Engineer: The target is a bacterial integron gene cassette protein: MKVKDRYWQAENSIRFANPEKATRPLLCEPKVSEDGVRIRLWLRNLAEGTGAGGAIVLLSRHEAAVLANAIDTRSNWIGEKTSDMPRIGVSVTETSTIIRFMECEGAGHIALPLADGERLASWLYDMADGCWRAHCGYVPEAAK

The starting design is a nanobody: EVQLVESGGGLVQAGGSLRLSCVASGIDLSKSGIAWYRQPPGNERDWVATIRGYIILLADSVKGRFTVSRDNAKNTLYLQMNSLEPEDTATYYCWDNKNKIWGQGTLVTVSS

Here is the predicted structure of the unmutated complex.
């Protein structure tokens, strides 16, 4: 992996505080691979180890769009469980967008204010559409 | 000013087809996400389809029967409805989530 890929991933990442549990924030970033870009959602666990704890899901760009659409349409949505990744779910209440990481080590949830849920959905659509920010004029070939 | 105007609704027999249009002004559909919703009589609005960029998503209840397309030159979104059933009877709306704007709706009635 090129050094600039790490900077590009950081430049295109967003994060959300967890109002209910400060040790479980959500970090969202695009991940470059030879086969393209996946969308990583990481419900961290800052109370464990050297900060590498929590639950991680890697979404395809299409799956990111499906998740974003579920948020925007206020649908209860549950993703598929894979051998290596948690099952992710979303629901929207009158006050919160709830993202759940289930059936995994580090399982948990984050209840985002509705405005943050909208920010997450917009970001997910941008990642799915390939609306990446350039880092010093650099965009990985896999992202094109 | 952002505006969405639906058209193409009407009365159609079960098994028939109908094409709805949503003409947008004040937004560029090639760069925006627009959704189709429908409101059956006496019920709440239900999501039908979303188009955003190259992404098209359809509700399970309409997959295989409905398709969505966009004409960027006319800034118009289309909903092609085939194999219509009486349960598809509803007022159909466009929705722009970014600006929180609904169209006025177009009524589709499917008779047996």
């Amino acid at each position: 992996m090129k050094v600039k890929d790490r900077y590009w991933q950081a430049e295109n990442s967003i994060r959300f505080a967890n109002p209910e549990k400060a040790t479980r924030p959500l970090l969202c970033e695009p991940k470059v691979s030879e086969d393209g870009v996946r969308i990583r959602l990481w419900l961290r666990n800052l109370a464990e180890g050297t900060g590498a704890g929590g639950a991680i899901v890697l979404l395809s760009r299409h799956e990111a769009a499906v998740l974003a659409n579920a948020i925007d349409t206020r649908s209860n949505w549950i993703g598929e469980k894979t051998s290596d990744m948690p099952r992710i779910g979303v629901s929207v209440t009158e006050t919160s967008t709830i993202i759940r990481f289930m059936e995994c080590e580090g399982a948990g949830h984050i209840a985002l204010p509705l405005a943050d849920g909208e920010r997450l959905a917009s970001w997910l659509y941008d990642m799915a559409d390939g609306c990446w920010r350039a880092h010093c004029g650099y965009v990985p070939e896999a992202a094109k | 000013e952002v505006q969405l105007v639906e058209s193409g609704g009407g009365l159609v027999q079960a098994g028939g087809s109908l094409r709805l249009s949503c003409v947008a002004s004040g937004i560029d559909l090639s760069k925006s996400g627009i959704a189709w919703y429908r409101q059956p009589p006496g019920n709440e609005r239900d999501w039908v389809a979303t188009i955003r960029g190259y992404i098209i998503l359809l509700a399970d209840s309409v997959k295989g029967r409905f398709t969505v397309s966009r004409d960027n030159a006319k800034n118009t979104l289309y909903l092609q409805m085939n194999s219509l059933e009486p349960e598809d009877t509803a007022t159909y709306y466009c929705w722009d989530n970014k600006n929180k704007i609904w169209g006025q709706g177009t009524l589709v009635t499917v008779s047996s």

How does it sit?

Analyst: Against target helices. Numbering each chain sequentially, binder W47 rests on target N69 and T73, and binder T50 hydrogen-bonds to N69. CDR2 adds R52, I55 and L57, while CDR3 reaches target D72 and E118. All structures and outcomes here are computed predictions, untested by experiment.

Engineer: Round one swaps I34M and Y54T. Binder I34 has no steady contact, and Y54 grazes target D129. Is this predicted to be a worse binder than the start?

Analyst: No, it is predicted to bind far better and becomes the current lead. T54 hydrogen-bonds to target D129 through both backbone and side chain. Binder R52 gains a bond to target S122, and I55 now meets D129. A short hydroxyl side chain plausibly suits that carboxylate, though M34, still without contact, could contribute indirectly.

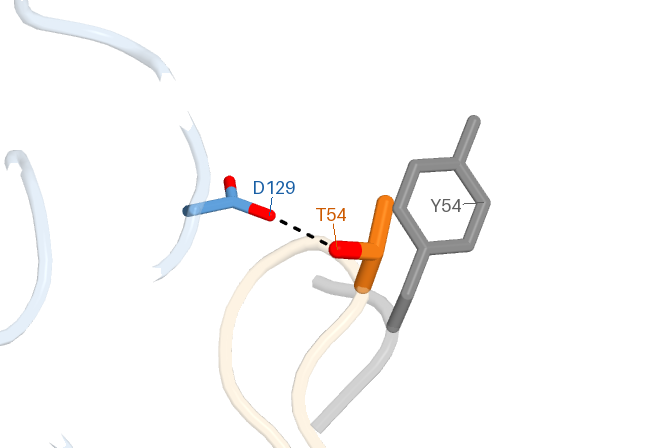
Y54T beside target D129, with the old side chain gray, the new one orange and target residues blue. Throughout, dashed lines are the polar contacts of just the one model drawn; the text goes by what most predictions agree on, which may be fewer bonds.

Engineer: Next are K31T, G53R and N97H. K31 has no steady contact, G53 brushes target D129, and N97 hydrogen-bonds to target D72. Is this variant expected to bind less well than the current lead?

Analyst: Yes, predicted binding is much weaker. H97 keeps the D72 bond and reaches target Y125, R53 lies against D129, and T31 makes no contact. Binder R52 gains a salt bridge to D129 but loses target S122, and T54 loses both hydrogen bonds. Neighboring arginines may be disrupting T54's hold on D129.

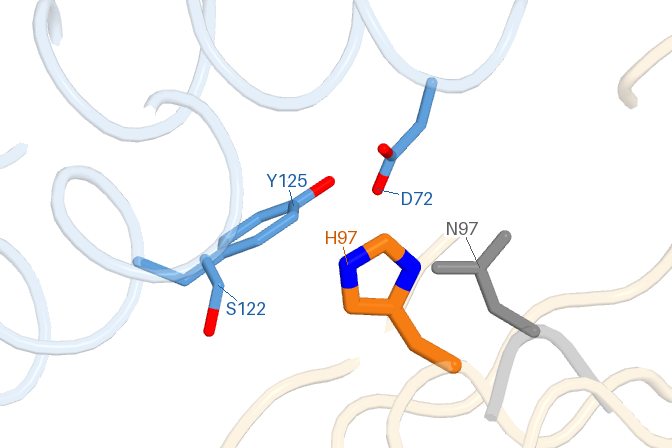
N97H with target D72, S122 and Y125.

Engineer: G53L with I55P, where I55 rests on target A65, A128 and D129: good idea or bad for predicted binding?

Analyst: Bad, with a steep predicted drop and no reliable pose to read contacts from. Proline could distort the loop, or leucine could crowd it.

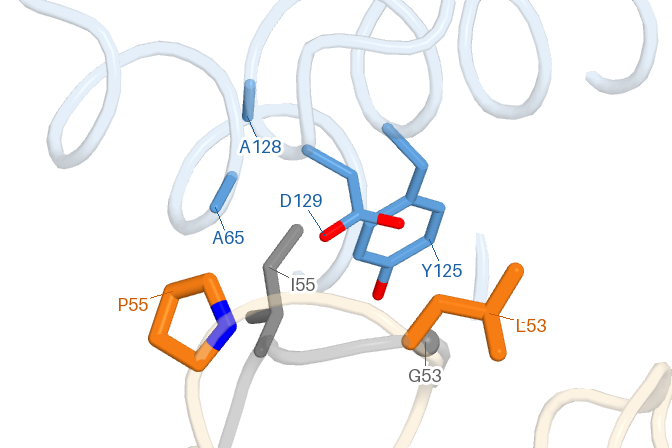
I55P and G53L overlaid on the earlier pose, with target A65, Y125, A128 and D129.

Engineer: Take G53H with L57F. G53 still skims target D129, and L57 covers target A65, V66 and N69. Is this pair predicted to gain affinity?

Analyst: No, predicted affinity falls sharply, and the placement is uncertain. A ring may fit that largely nonpolar patch less well than leucine, but the histidine could also be responsible.

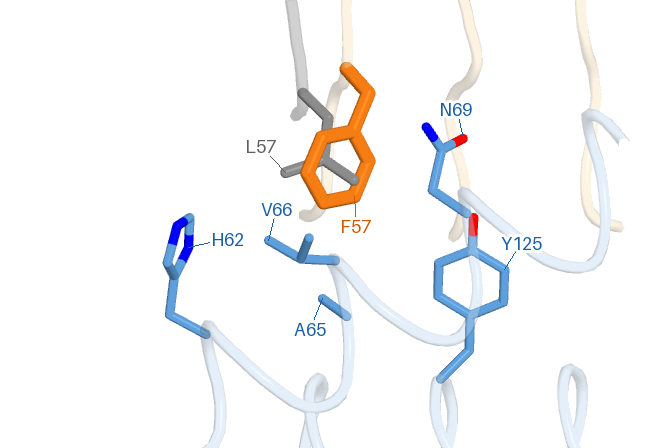
L57F with target H62, A65, V66, N69 and Y125.

Engineer: T54S and L57G shrink the residue bonded to target D129 and the leucine on that patch. Is the result modelled as a worse binder?

Analyst: Yes, far worse in the prediction, with no dependable pose. Serine keeps a hydroxyl, whereas glycine removes the whole side chain, so lost leucine packing is my main suspect.

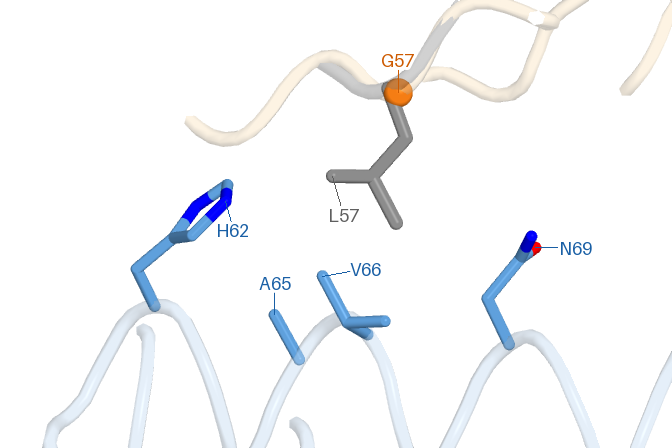
L57G overlaid on the earlier pose, with target H62, A65, V66 and N69.

Engineer: Now R52Q and K100R. R52 bonds to target S122, lies on Y125 and forms a salt bridge with D126. K100 only grazes target E118. Is poorer binding expected?

Analyst: Yes, it is predicted to be much poorer, and the complex is too uncertain to interpret. K100R preserves charge, so I suspect glutamine, which offers less surface to target Y125 than arginine does.

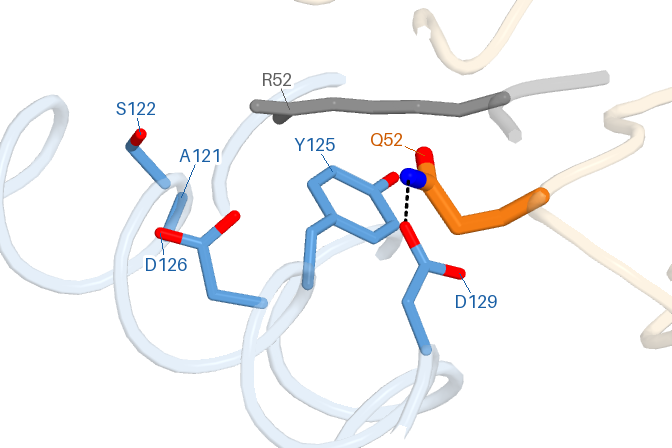
R52Q with target A121, S122, Y125, D126 and D129.

Engineer: What about S32A, R52Y and G53R? S32 has no steady contact, R52 holds target S122, Y125 and D126, and G53 brushes D129. Good idea or bad?

Analyst: Bad, as predicted binding drops, so the current lead stays. Y52 lies on target Y125 and hydrogen-bonds to D126, R53 touches target D129 and C131, and A32 makes no contact. Losing the salt bridge and the S122 bond may be the cost.

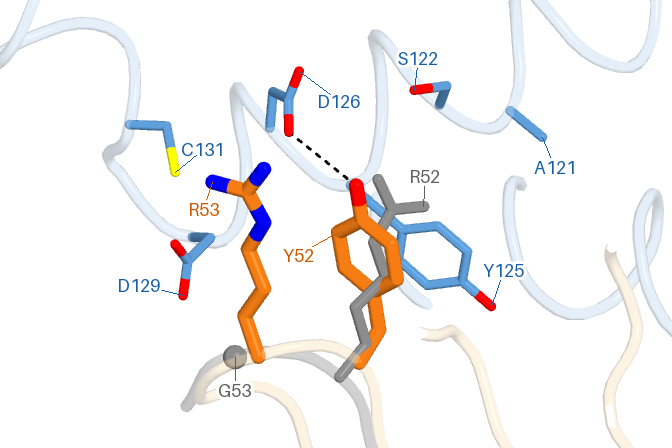
R52Y and G53R with target A121, S122, Y125, D126, D129 and C131.

Engineer: L57N and K100F replace the leucine on target A65, V66 and N69 and the lysine near target E118. Do they raise the computed affinity?

Analyst: No, the predicted loss is large, and no convincing pose emerges. A polar amide on a nonpolar patch and a greasy ring beside glutamate both look like mismatches.

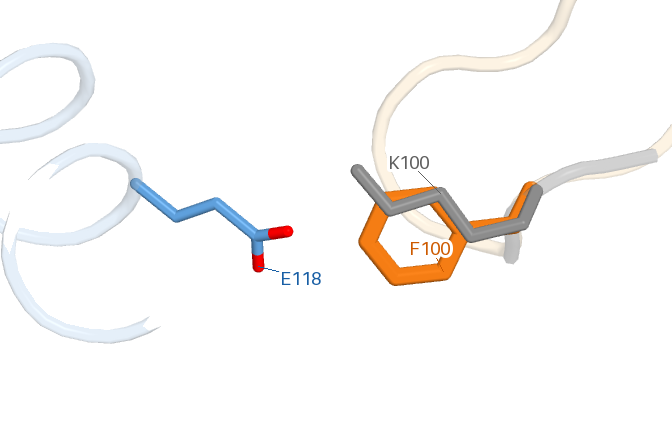
K100F overlaid on the earlier pose, with target E118.

Engineer: This round combines S32A, G33R and R52Y. Neither S32 nor G33 has a steady contact, while R52 engages target S122, Y125 and D126. Is it predicted to be a worse binder?

Analyst: No, it is predicted to bind better, and all three swaps enter the current lead. R33 forms a salt bridge with target D72, bonds to S122 and lies on Y125. Y52 meets target Y125 and D129 and bonds to D126, while A32 stays out of contact. S32A and R52Y lost when combined with G53R, so R33 plausibly makes the difference, restoring the S122 bond and a charge pair.

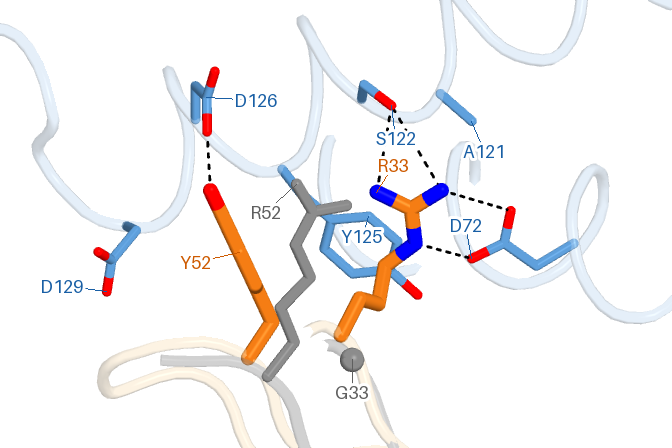
R52Y and G33R with target D72, A121, S122, Y125, D126 and D129.

Engineer: Then Y52L and I55R. Y52 has those contacts with target Y125, D126 and D129, and I55 rests on target A128 and D129. Would one anticipate a fall in predicted binding?

Analyst: Yes, it is predicted to be far weaker, without a trustworthy pose. Leucine cannot hydrogen-bond to target D126, and arginine may be too long and polar for isoleucine's place.

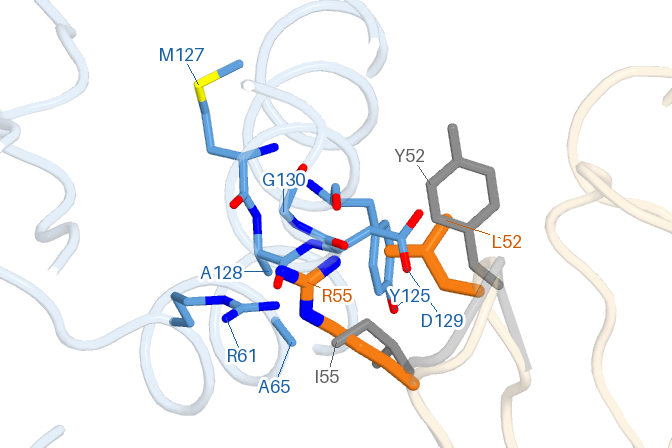
I55R and Y52L overlaid on the earlier pose, with target R61, A65, Y125 and M127 through G130.

Engineer: Consider T54R, L57K and N97R. T54 bonds twice to target D129, L57 covers target A65, V66 and N69, and N97 now just skims target D72. Good idea or bad?

Analyst: Bad, since predicted binding plunges and the placement is unresolved. Positive charge might seem to suit these aspartates, but the swaps probably sacrifice threonine's close fit and put a charge on the nonpolar patch.

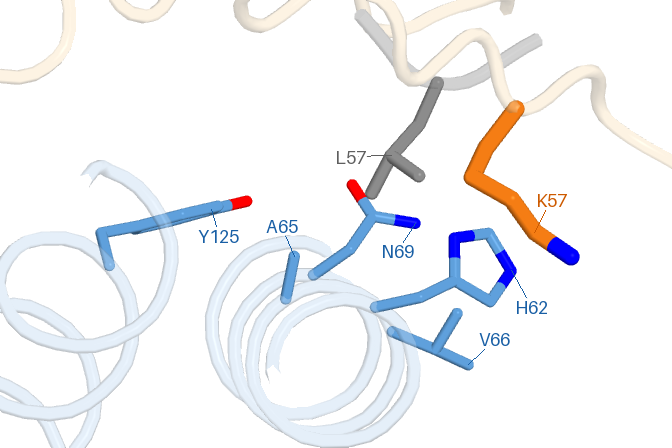
L57K with target H62, A65, V66, N69 and Y125.

Engineer: G53R and N97H come together on the current lead, where G53 and N97 make only slight contact with target D129 and D72, respectively. Is that a predicted gain of affinity?

Analyst: Yes, predicted affinity improves, and both are carried forward. R53 lies against target D129, H97 rests on and hydrogen-bonds to D72, and T54 keeps its bonds. This pair lost heavily in round two, alongside K31T and on a binder with R52. Perhaps R53 is better tolerated with tyrosine next door and R33 anchoring the interface, but no variant isolates that.

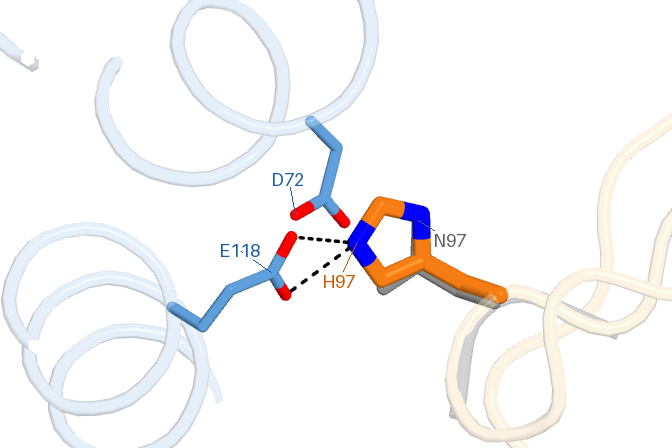
N97H with target D72 and E118.

Engineer: Now R33T, Y52K and I55Y. R33 holds target D72, S122 and Y125, Y52 meets target Y125 and D126, and I55 touches target A65, Y125, A128 and D129. Is this binder predicted to be worse?

Analyst: Yes, predicted binding is much worse, with no credible pose. All three residues around target Y125 change at once, and threonine presumably cannot span arginine's contacts.

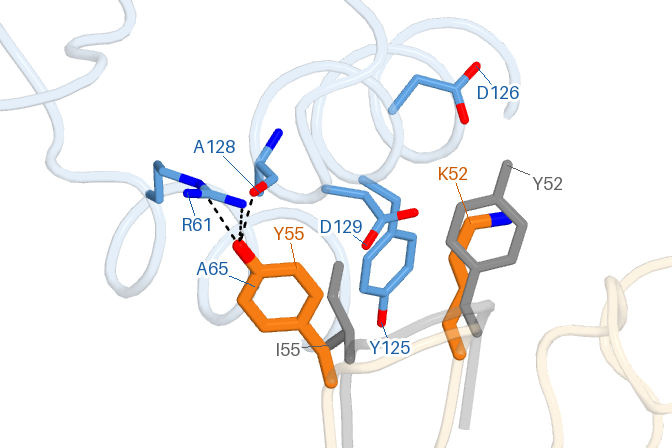
I55Y and Y52K with target R61, A65, Y125, D126, A128 and D129.

Engineer: With R53I and K100D, R53 starts against target D129, and K100 in a salt bridge with target E118. Is the variant expected to bind less well than the current lead?

Analyst: Yes, predicted binding is considerably weaker. I53 still touches target D129, but D100 has no steady contact. Both swaps remove positive charge near target acids, and aspartate probably repels E118.

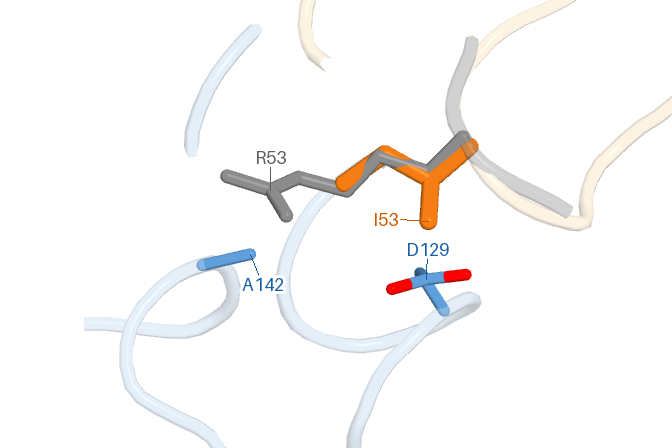
R53I with target D129 and A142.

Engineer: R33Y and L57I replace the arginine on target D72, S122 and Y125 and the leucine on target A65, V66 and N69. Good idea or bad?

Analyst: Bad, with a large predicted drop. I57 keeps leucine's partners. Y33 bonds to target D72 and touches Y125, but the salt bridge and S122 bond disappear. Binder T54 also loses its backbone bond, I55 its Y125 contact and H97 its D72 bond. That suggests the whole interface loosens, though either swap could be the cause.

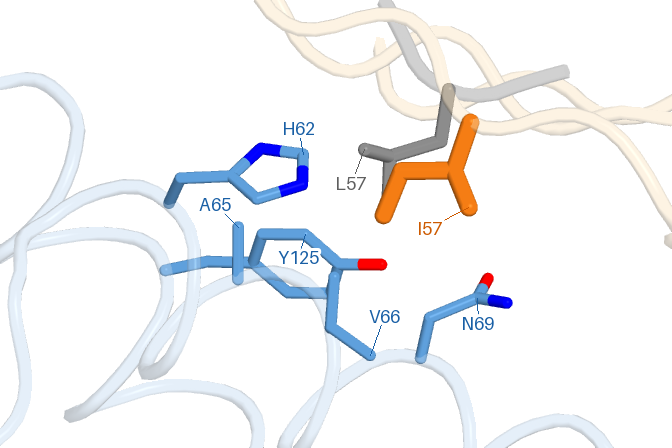
L57I with target H62, A65, V66, N69 and Y125.

Engineer: Which design comes out best?

Analyst: The one from round twelve, carrying S32A, G33R, I34M, R52Y, G53R, Y54T and N97H. It is predicted to bind far better than the start, with a confidently modelled interface: EVQLVESGGGLVQAGGSLRLSCVASGIDLSKARMAWYRQPPGNERDWVATIYRTIILLADSVKGRFTVSRDNAKNTLYLQMNSLEPEDTATYYCWDHKNKIWGQGTLVTVSS

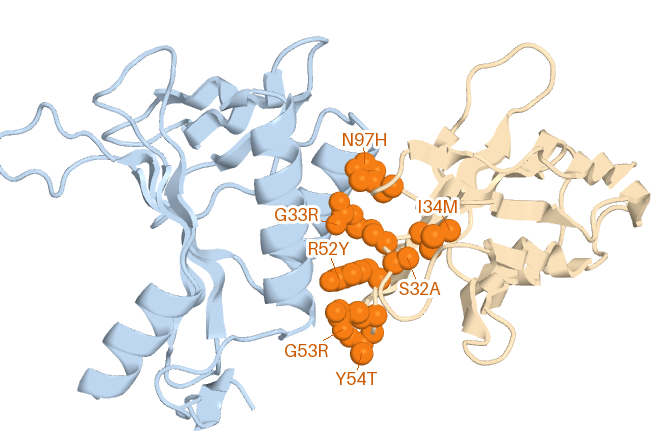
The final complex, with the target pale blue, the binder pale orange and side chains that differ from the start as orange spheres.

Engineer: So what does this target want from a binder?

Analyst: The predictions favor well-placed partners for its acids, around a nonpolar center. On the binder, that means arginine at 33 for target D72 and S122, histidine at 97 for D72, threonine at 54 for D129 and lysine at 100 for E118. Tyrosine at 52 suits target Y125 and D126 when R33 is present, and arginine at 53 appears in a winner only in that setting. Binder I55 and L57 supply medium-sized nonpolar side chains for target A65, V66 and A128, while W47 and T50, never varied, hold target N69.

The predictions argue against replacing binder I55 or L57, putting an acid at 100, or adding positive charge indiscriminately. Every round changes several residues, so these preferences are inferred from combinations.